# Substitutions in a minibinder against a HEPN domain protein

The target is a HEPN domain-containing protein from Sulfolobaceae.

Target sequence: MREKVVWERDIRKYGELRVEESIDEALIAIELLRQGKFRNSAVRAFLAFKAFVSGIISINHLSFSSNLEEKERKFFYKIGFTAPSNRLLYYASILEKDLPGITDLAKQAMSLHVFSYVGYDRAGEYSPITSKEDAKKWILDFIIALANFIIKVNERGKEILKEIEEVKKEK

Starting binder: MEEEIKELAKELNPEAREQFLEAVEAIKSADYEEQGYIIAFLVRVGWESDMDEETKEKYFKVVFAIIDELY

Co-folded model of the target and the binder:
């Protein structure tokens, strides 16, 4: 088993790679919007958010984990740093004071995740999305909000906003 | 996912390929306490191996896809 010292260095590197991945996933989500593949775009947008949360809690693992009770802190270092889907809302709530609005974005991410499975309207009661134009706007707004958080830790996040402007011009 | 793992493995040098495939198999059967260490190892393989930038980008895309599928 690799030693603890090696692990602490690796968790920060892991976090940096995950923030980069969040940018790549967001760009893929935008391309899927161009193709009219809105459910697939929603999957990628959700994954971009998950990667971002995993990235920042891993980069800042000492500060972030200090807000966790001991059992949750142990879980965090075992696997929680990957931001499992069932931890996204909880971790976002801890991040809220440093990243105002991220809890609301986490709720939107969970809704996009549901949309990706359910689609527009199997029962009309699970998705507020009734048209392709509503879905496109919702996903774009989500990616814009995510990009603004990403930019605070990685300037490459500006590429996301640039691609969104190009998508808007092509319509 | 298995197809993306097989295709990536063909692009890796023999040492990295063996390490990657062993870690991927191990993470599927690992108990909870070992999974985080296996993830750290996968990151190290990608970071420290002699890969060109295109292969490294594909490598980490596959690794993160595995993680997101599991968790």
């Amino acid at each position: 088993m690799r030693e603890k010292v090696v692990w602490e260095r690796d968790i920060r590197k892991y976090g940096e790679l995950r923030v980069e991945e969040s940018i790549d996933e967001a760009l893929i989500a935008i391309e899927l919007l161009r193709q009219g593949k809105f459910r697939n775009s929603a999957v990628r947008a959700f994954l971009a958010f998950k990667a971002f949360v995993s990235g920042i809690i891993s980069i800042n693992h000492l500060s972030f984990s200090s807000n966790l009770e001991e059992k949750e802190r142990k879980f965090f270092y075992k696997i929680g740093f990957t931001a499992p889907s069932n931890r996204l809302l909880y971790y976002a709530s801890i991040l809220e004071k440093d990243l105002p609005g991220i809890t609301d974005l986490a709720k939107q991410a969970m809704s996009l995740h549901v949309f990706s499975y359910v689609g527009y309207d199997r029962a009309g009661e699970y998705s507020p999305i009734t048209s392709k134009e509503d879905a496109k706007k919702w996903i774009l707004d989500f990616i814009i909000a995510l990009a603004n958080f990403i930019i605070k830790v990685n300037e490459r996040g500006k590429e996301i906003l640039k691609e969104i402007e190009e998508v808007k011009k092509e319509k | 996912m298995e197809e993306e793992i097989k295709e990536l493995a063909k692009e890796l040098n023999p040492e990295a390929r063996e390490q990657f495939l062993e870690a991927v198999e191990a993470i599927k059967s690992a108990d909870y306490e070992e999974q985080g260490y296996i993830i750290a190892f996968l990151v190290r393989v990608g970071w420290e191996s002699d890969m060109d930038e295109e292969t490294k980008e594909k490598y980490f895309k596959v690794v993160f896809a595995i993680i997101d599928e599991l968790y």

All structures and effects on binding described here are computed predictions, and none has been tested experimentally.

## Step 1

Binder Phe64, in helix 4, rests against target Tyr14, Leu17, Arg18 and Glu21. Is the Phe64 to Asp variant predicted to bind more strongly?

Result: No, it is predicted to bind more weakly, so the starting design remains the parent, the best design so far. The variant has no reliable placement on the target. A small, charged carboxylate is probably a poor replacement for a broad nonpolar ring, especially beside target Glu21.

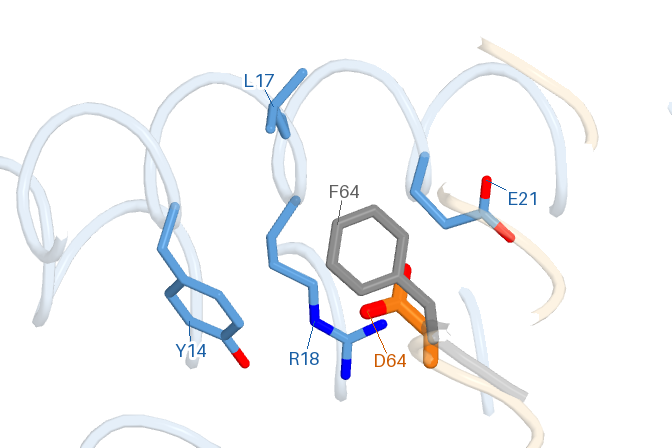
Phe64 to Asp overlaid on the parent's pose, with the old side chain gray, the new one orange, and target Tyr14, Leu17, Arg18 and Glu21 blue. These views use one predicted model apiece and draw its polar contacts as dashes; only those that persist from model to model count as bonds in the text.

## Step 2

Binder Glu48, in helix 3, has no consistent partner on the target. Is binding enhanced by Glu48 to Trp?

Result: No, predicted binding is diminished, and the parent stays. The variant's position is uncertain, and the parent's contacts do not explain the loss.

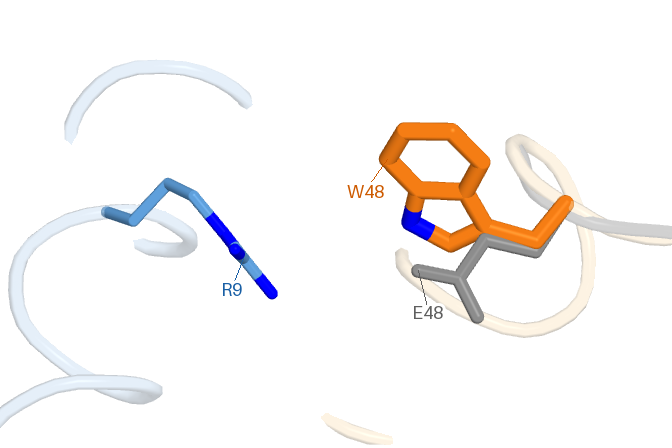
Glu48 to Trp overlaid on the parent's pose, with target Arg9.

## Step 3

In binder helix 3, Ala40 touches target Trp7 and Arg44 forms a salt bridge with target Asp10. In helix 4, Lys61 grazes target Glu21 and Ile28. Is combining Ala40 to Tyr, Arg44 to Asp and Lys61 to Phe an upgrade?

Result: No, it is a predicted downgrade, and all three are dropped. No dependable complex emerges. Placing an acid opposite target Asp10 could turn attraction into repulsion, but the three effects cannot be separated.

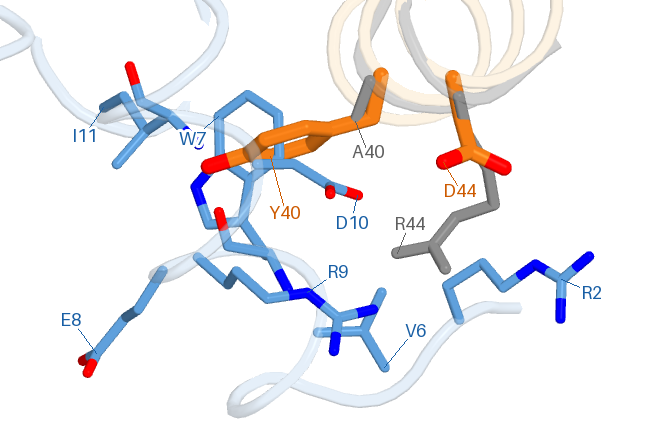
Ala40 to Tyr and Arg44 to Asp overlaid on the parent's pose, with target residues including Trp7 and Asp10.

## Step 4

Binder Lys61 only brushes target Glu21 and Ile28. Does Lys61 to Gln make this a better binder?

Result: No, it is predicted to make a worse one, so lysine stays. The variant cannot be placed with confidence. The positive charge may help near acidic target residues such as Glu21, even with little direct contact.

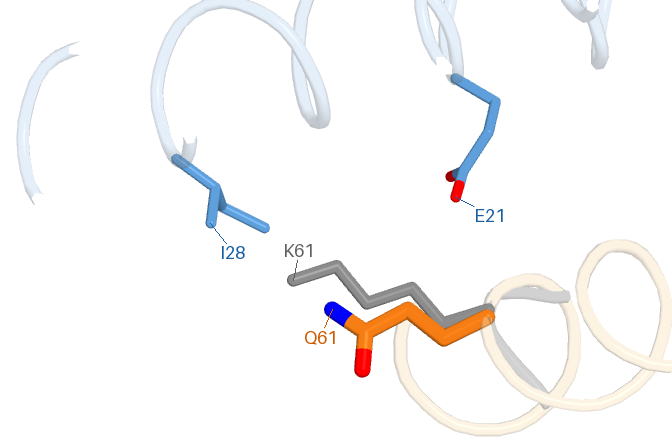
Lys61 to Gln overlaid on the parent's pose, with target Glu21 and Ile28.

## Step 5

Binder Ile67, in helix 4, lies against target Thr82. Is the Ile67 to Val variant predicted to bind more strongly?

Result: Yes, it is predicted to bind more strongly and becomes the parent. Valine keeps the contact with target Thr82. Being one carbon smaller, it may fit more easily against this target loop, although the unchanged contact leaves the reason open.

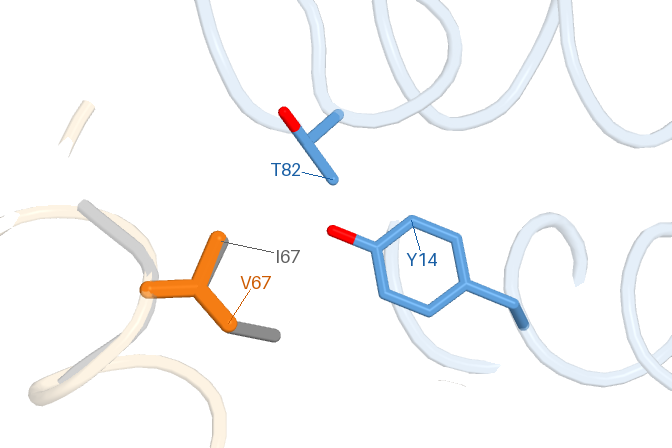
Ile67 to Val, with target Tyr14 and Thr82.

## Step 6

Binder Gly36, in helix 3, shares a backbone-to-backbone hydrogen bond with target Lys78. Is binding enhanced by Gly36 to Ala?

Result: No, predicted binding is greatly diminished, and glycine stays. The modeled arrangement becomes unreliable. Glycine lets two backbones approach closely, and even an added methyl group may disturb that fit.

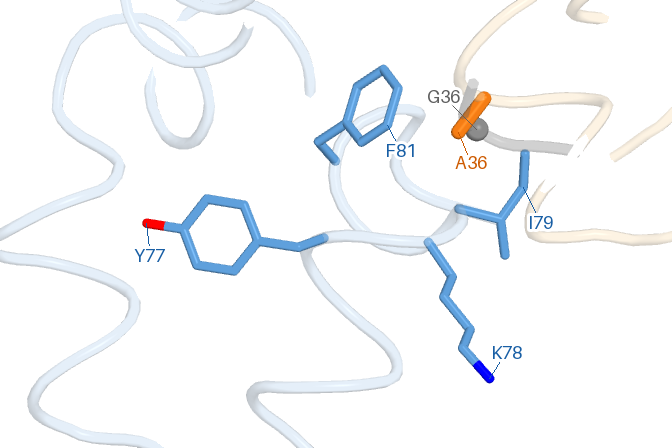
Gly36 to Ala, with target Tyr77, Lys78, Ile79 and Phe81.

## Step 7

Binder Glu22, in helix 2, makes no lasting contact with the target. Is Glu22 to Asn an upgrade?

Result: No, it is a predicted downgrade and is not kept. Asparagine finds no regular partner either, while a salt bridge between binder Lys61 and target Asp24 disappears. The effect may therefore be indirect.

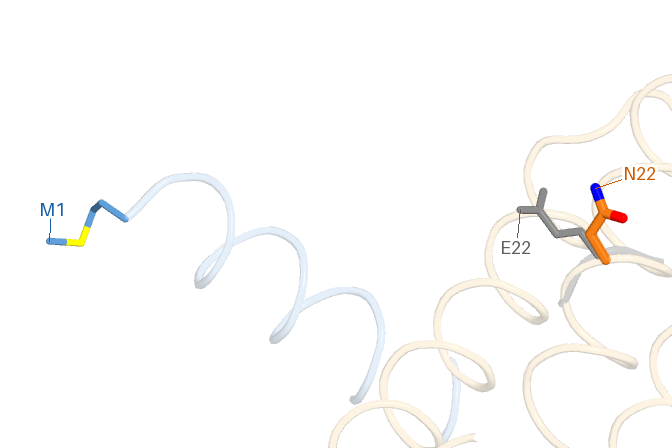
Glu22 to Asn, with target Met1.

## Step 8

Binder Glu33, in helix 3, lies against target Lys78 and pairs with its charge, while Gly36 bonds to its backbone. Binder Phe64 covers target Tyr14, Leu17, Arg18 and Glu21. Do Glu33 to Tyr, Gly36 to Lys and Phe64 to Tyr together make a better binder?

Result: No, the prediction is a far worse one, and the parent stays. The complex is too uncertain to interpret. A lost salt bridge, crowding at position 36 or a buried hydroxyl at 64 could each contribute.

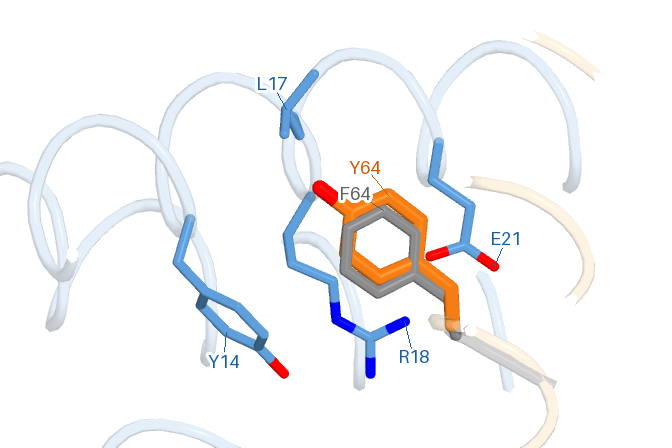
Phe64 to Tyr overlaid on the parent's pose, with target Tyr14, Leu17, Arg18 and Glu21.

## Step 9

In this parent, binder Arg44 forms salt bridges with target Glu3 and Asp10. Is the Arg44 to Met variant predicted to bind more strongly?

Result: No, it is expected to bind far more weakly, so arginine stays. No trustworthy placement emerges. Methionine is long and flexible but neutral, which suggests that this acidic patch favors a positive charge.

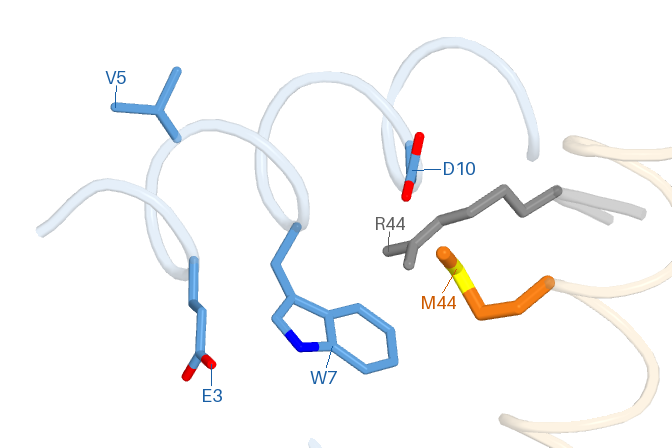
Arg44 to Met, with target Glu3, Val5, Trp7 and Asp10.

## Step 10

Binder Ala40 now sits against target Val6. Is binding enhanced by Ala40 to Phe?

Result: Yes, predicted binding is enhanced, and Phe40 joins Val67 in the parent. The ring reaches target Trp7, Asp10, Ile11, Tyr14 and Phe81, and binder Tyr71 gains contact with target Thr82. Phenylalanine probably fills a largely nonpolar hollow that alanine leaves open.

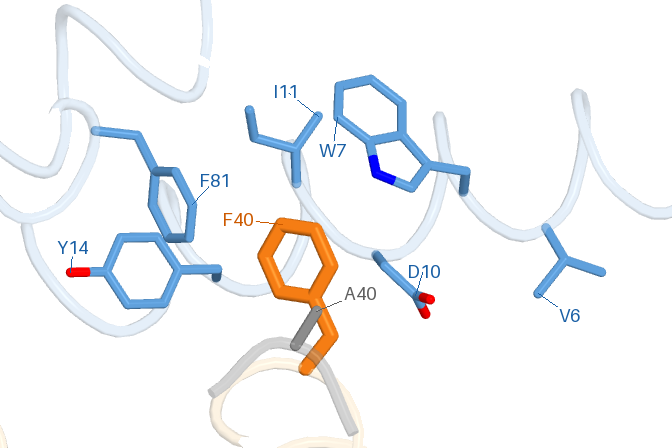
Ala40 to Phe, with target Val6, Trp7, Asp10, Ile11, Tyr14 and Phe81.

## Step 11

Binder Phe64 still meets target Tyr14, Leu17, Arg18 and Glu21. With Phe40 and Val67 in place, is Phe64 to Asp an upgrade?

Result: No, it is a large predicted downgrade, and Phe64 stays. Again the variant lacks a reliable position. The added packing on helix 3 apparently cannot make up for losing this ring on helix 4.

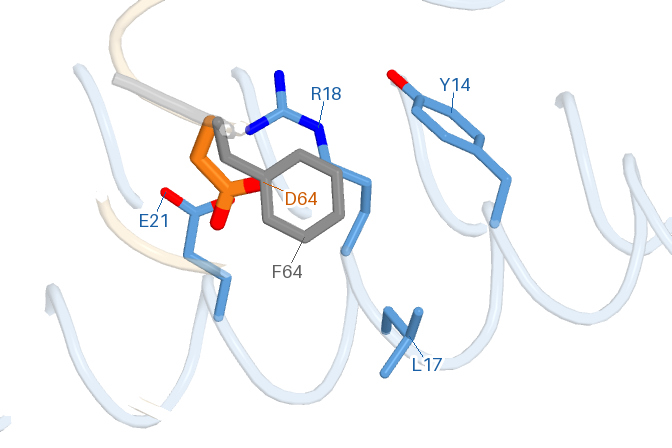
Phe64 to Asp overlaid on the parent's pose, with target Tyr14, Leu17, Arg18 and Glu21.

## Step 12

Binder Gly36 retains its backbone hydrogen bond with target Lys78. Does Gly36 to Tyr make this a better binder?

Result: No, it is modeled as a worse one and is dropped. Tyrosine lies against target Trp7, Lys78 and Phe81, but the backbone bond is gone. The new packing seemingly does not repay the loss of glycine's close fit.

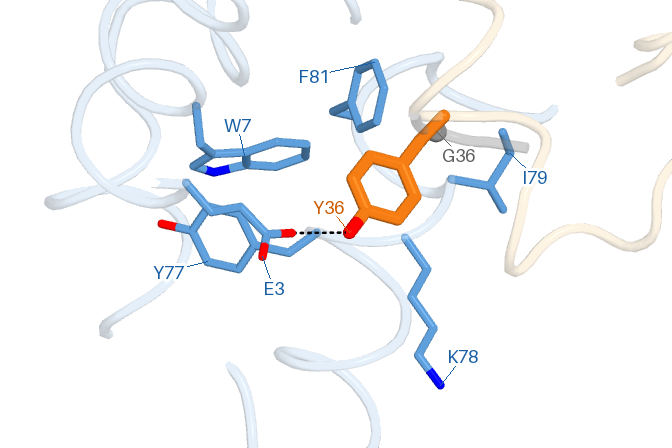
Gly36 to Tyr, with target residues including Trp7, Lys78 and Phe81.

## Step 13

Along binder helix 3, Gly36 bonds to the backbone of target Lys78, Val43 skims target Lys13, Tyr14 and Leu17, and Trp47 leans on target Lys13. Is a variant with Gly36 to Ala, Val43 to Glu and Trp47 to Gln predicted to bind more strongly?

Result: No, it is predicted to bind far more weakly, and none of the three is kept. Its placement is unresolved. Gly36 to Ala alone is very costly in step 6 and may suffice here, so the other two cannot be judged.

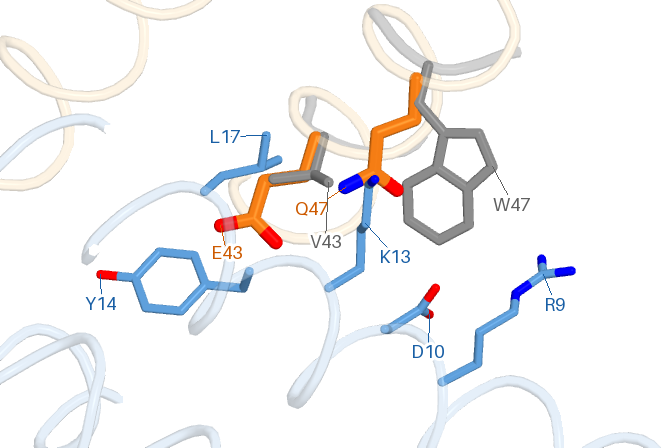
Trp47 to Gln and Val43 to Glu overlaid on the parent's pose, with target residues including Lys13, Tyr14 and Leu17.

## Step 14

Binder Glu33 rests against target Lys78 and forms a salt bridge with it. Is binding enhanced by Glu33 to Ile?

Result: No, predicted binding is sharply diminished, and glutamate stays. Isoleucine still touches target Lys78 but cannot pair with its charge, and binder Tyr71 loses contact with target Thr82. Nonpolar contact alone seems insufficient here.

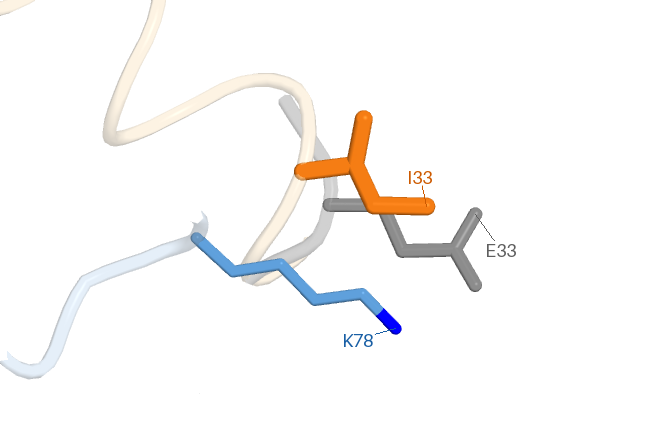
Glu33 to Ile, with target Lys78.

## Step 15

Binder Phe40 nestles among target Trp7, Asp10, Ile11, Tyr14 and Phe81. Is Phe40 to Tyr an upgrade?

Result: No, it is a large predicted downgrade, and the parent stays. The variant cannot be positioned reliably. Tyrosine adds only a hydroxyl, which may lack room or a hydrogen-bond partner within the hollow.

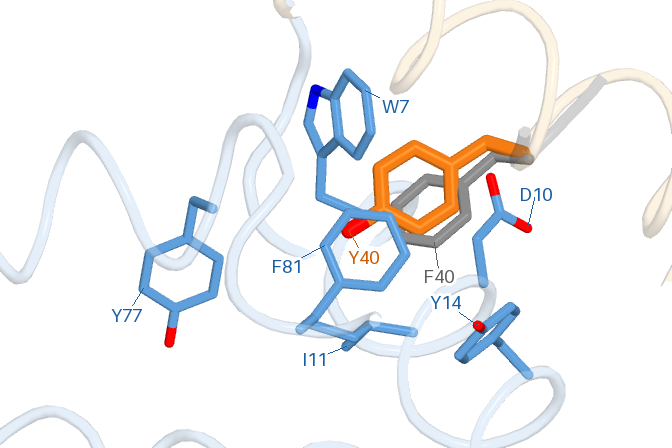
Phe40 to Tyr, with target residues including Trp7, Ile11, Tyr14 and Phe81.

## Step 16

Binder Phe40 occupies the same site beside target Trp7 and Phe81. Does Phe40 to Gly make this a better binder?

Result: No, it is predicted to make a worse one and is not kept. Glycine merely grazes target Arg9. Binder Arg44 trades target Asp10 for Glu8, binder Phe41 meets target Val5, and binder Tyr71 leaves target Thr82 while gaining a backbone hydrogen bond to target Ser85. Removing the side chain probably lets the interface shift, and glycine may also destabilize the helix.

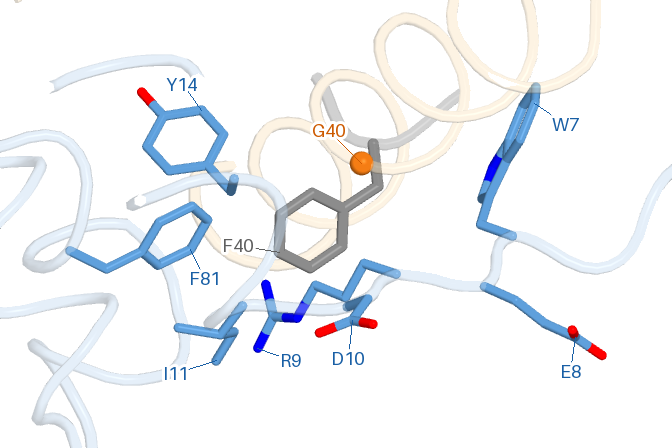
Phe40 to Gly, with target residues including Trp7, Glu8, Arg9 and Asp10.

## Step 17

Binder Phe40 contacts target Trp7, Asp10, Ile11, Tyr14 and Phe81, while Glu57, in helix 4, has no regular partner. Tyr71, in the binder's terminal loop, touches target Ile79, Thr82 and Pro84 and bonds backbone to backbone with target Ser85. Is a variant with Phe40 to Asn, Glu57 to Lys and Tyr71 to Phe predicted to bind more strongly?

Result: Yes, it is predicted to bind far more strongly, and all three are kept. Asn40 touches only target Trp7 and Asp10, and Lys57 has no consistent contact. Phe71 retains target Ile79, Pro84 and Ser85, loses Thr82, and adds a backbone hydrogen bond to target Lys50.

The contacts do not readily explain so large a gain. Binder Glu57 lies near target Asp24 in the starting design, so reversing its charge may help at a distance, but no single substitution can take the credit.

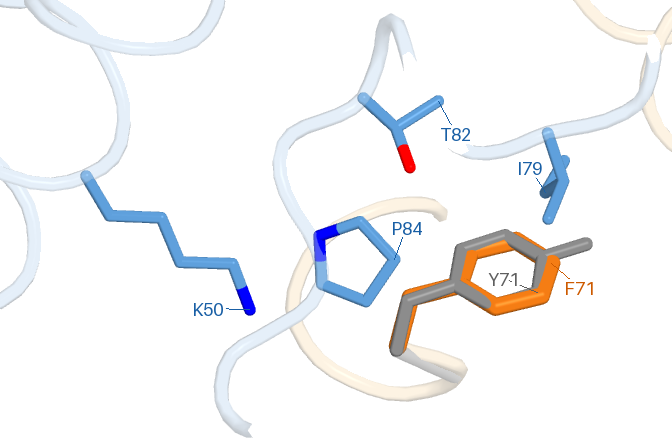
Tyr71 to Phe, with target Lys50, Ile79, Thr82 and Pro84.

## What the predictions favor

The best design carries Ala40 to Asn, Glu57 to Lys, Ile67 to Val and Tyr71 to Phe. Its interface is modeled with confidence, and it is predicted to bind far better than the start.

Final binder: MEEEIKELAKELNPEAREQFLEAVEAIKSADYEEQGYIINFLVRVGWESDMDEETKKKYFKVVFAIVDELF

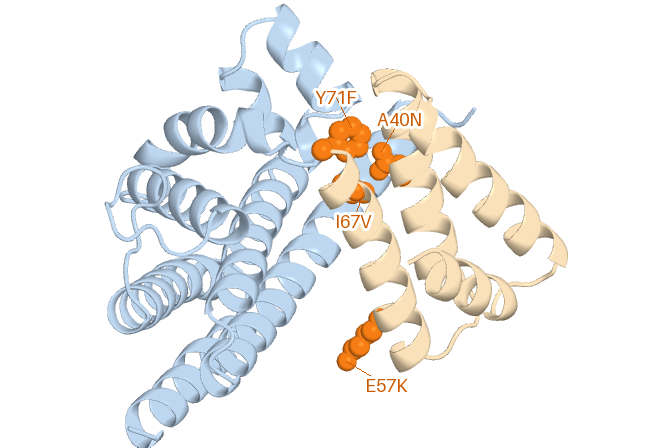
The final complex, with the target pale blue, the binder pale orange and side chains that differ from the start as orange spheres.

On binder helix 4, the predictions favor a nonpolar ring at 64, against target Tyr14 and Leu17, and valine over isoleucine at 67. Binder Phe60 also covers target Leu17, and Asp68 pairs with target Arg18. Binder Tyr32 and Phe71 both meet target Ile79.

On binder helix 3, they favor glycine at 36, glutamate at 33 beside target Lys78, and arginine at 44 opposite target Asp10. In the final model, Glu33 keeps its packing but not its salt bridge, while Glu48 pairs with target Arg9, a possible reason for step 2. Binder Tyr37, Ile39, Val43 and Trp47 supply further packing. At 40, phenylalanine beats alanine, glycine and tyrosine, whereas asparagine is supported only alongside Lys57 and Phe71.

The predictions disfavor added bulk at binder position 36, tyrosine or glycine at 40, aspartate at 64, and nonpolar replacements at 33 or 44. They also favor keeping binder Glu22, Glu48 and Lys61, even where these show little direct contact with the target.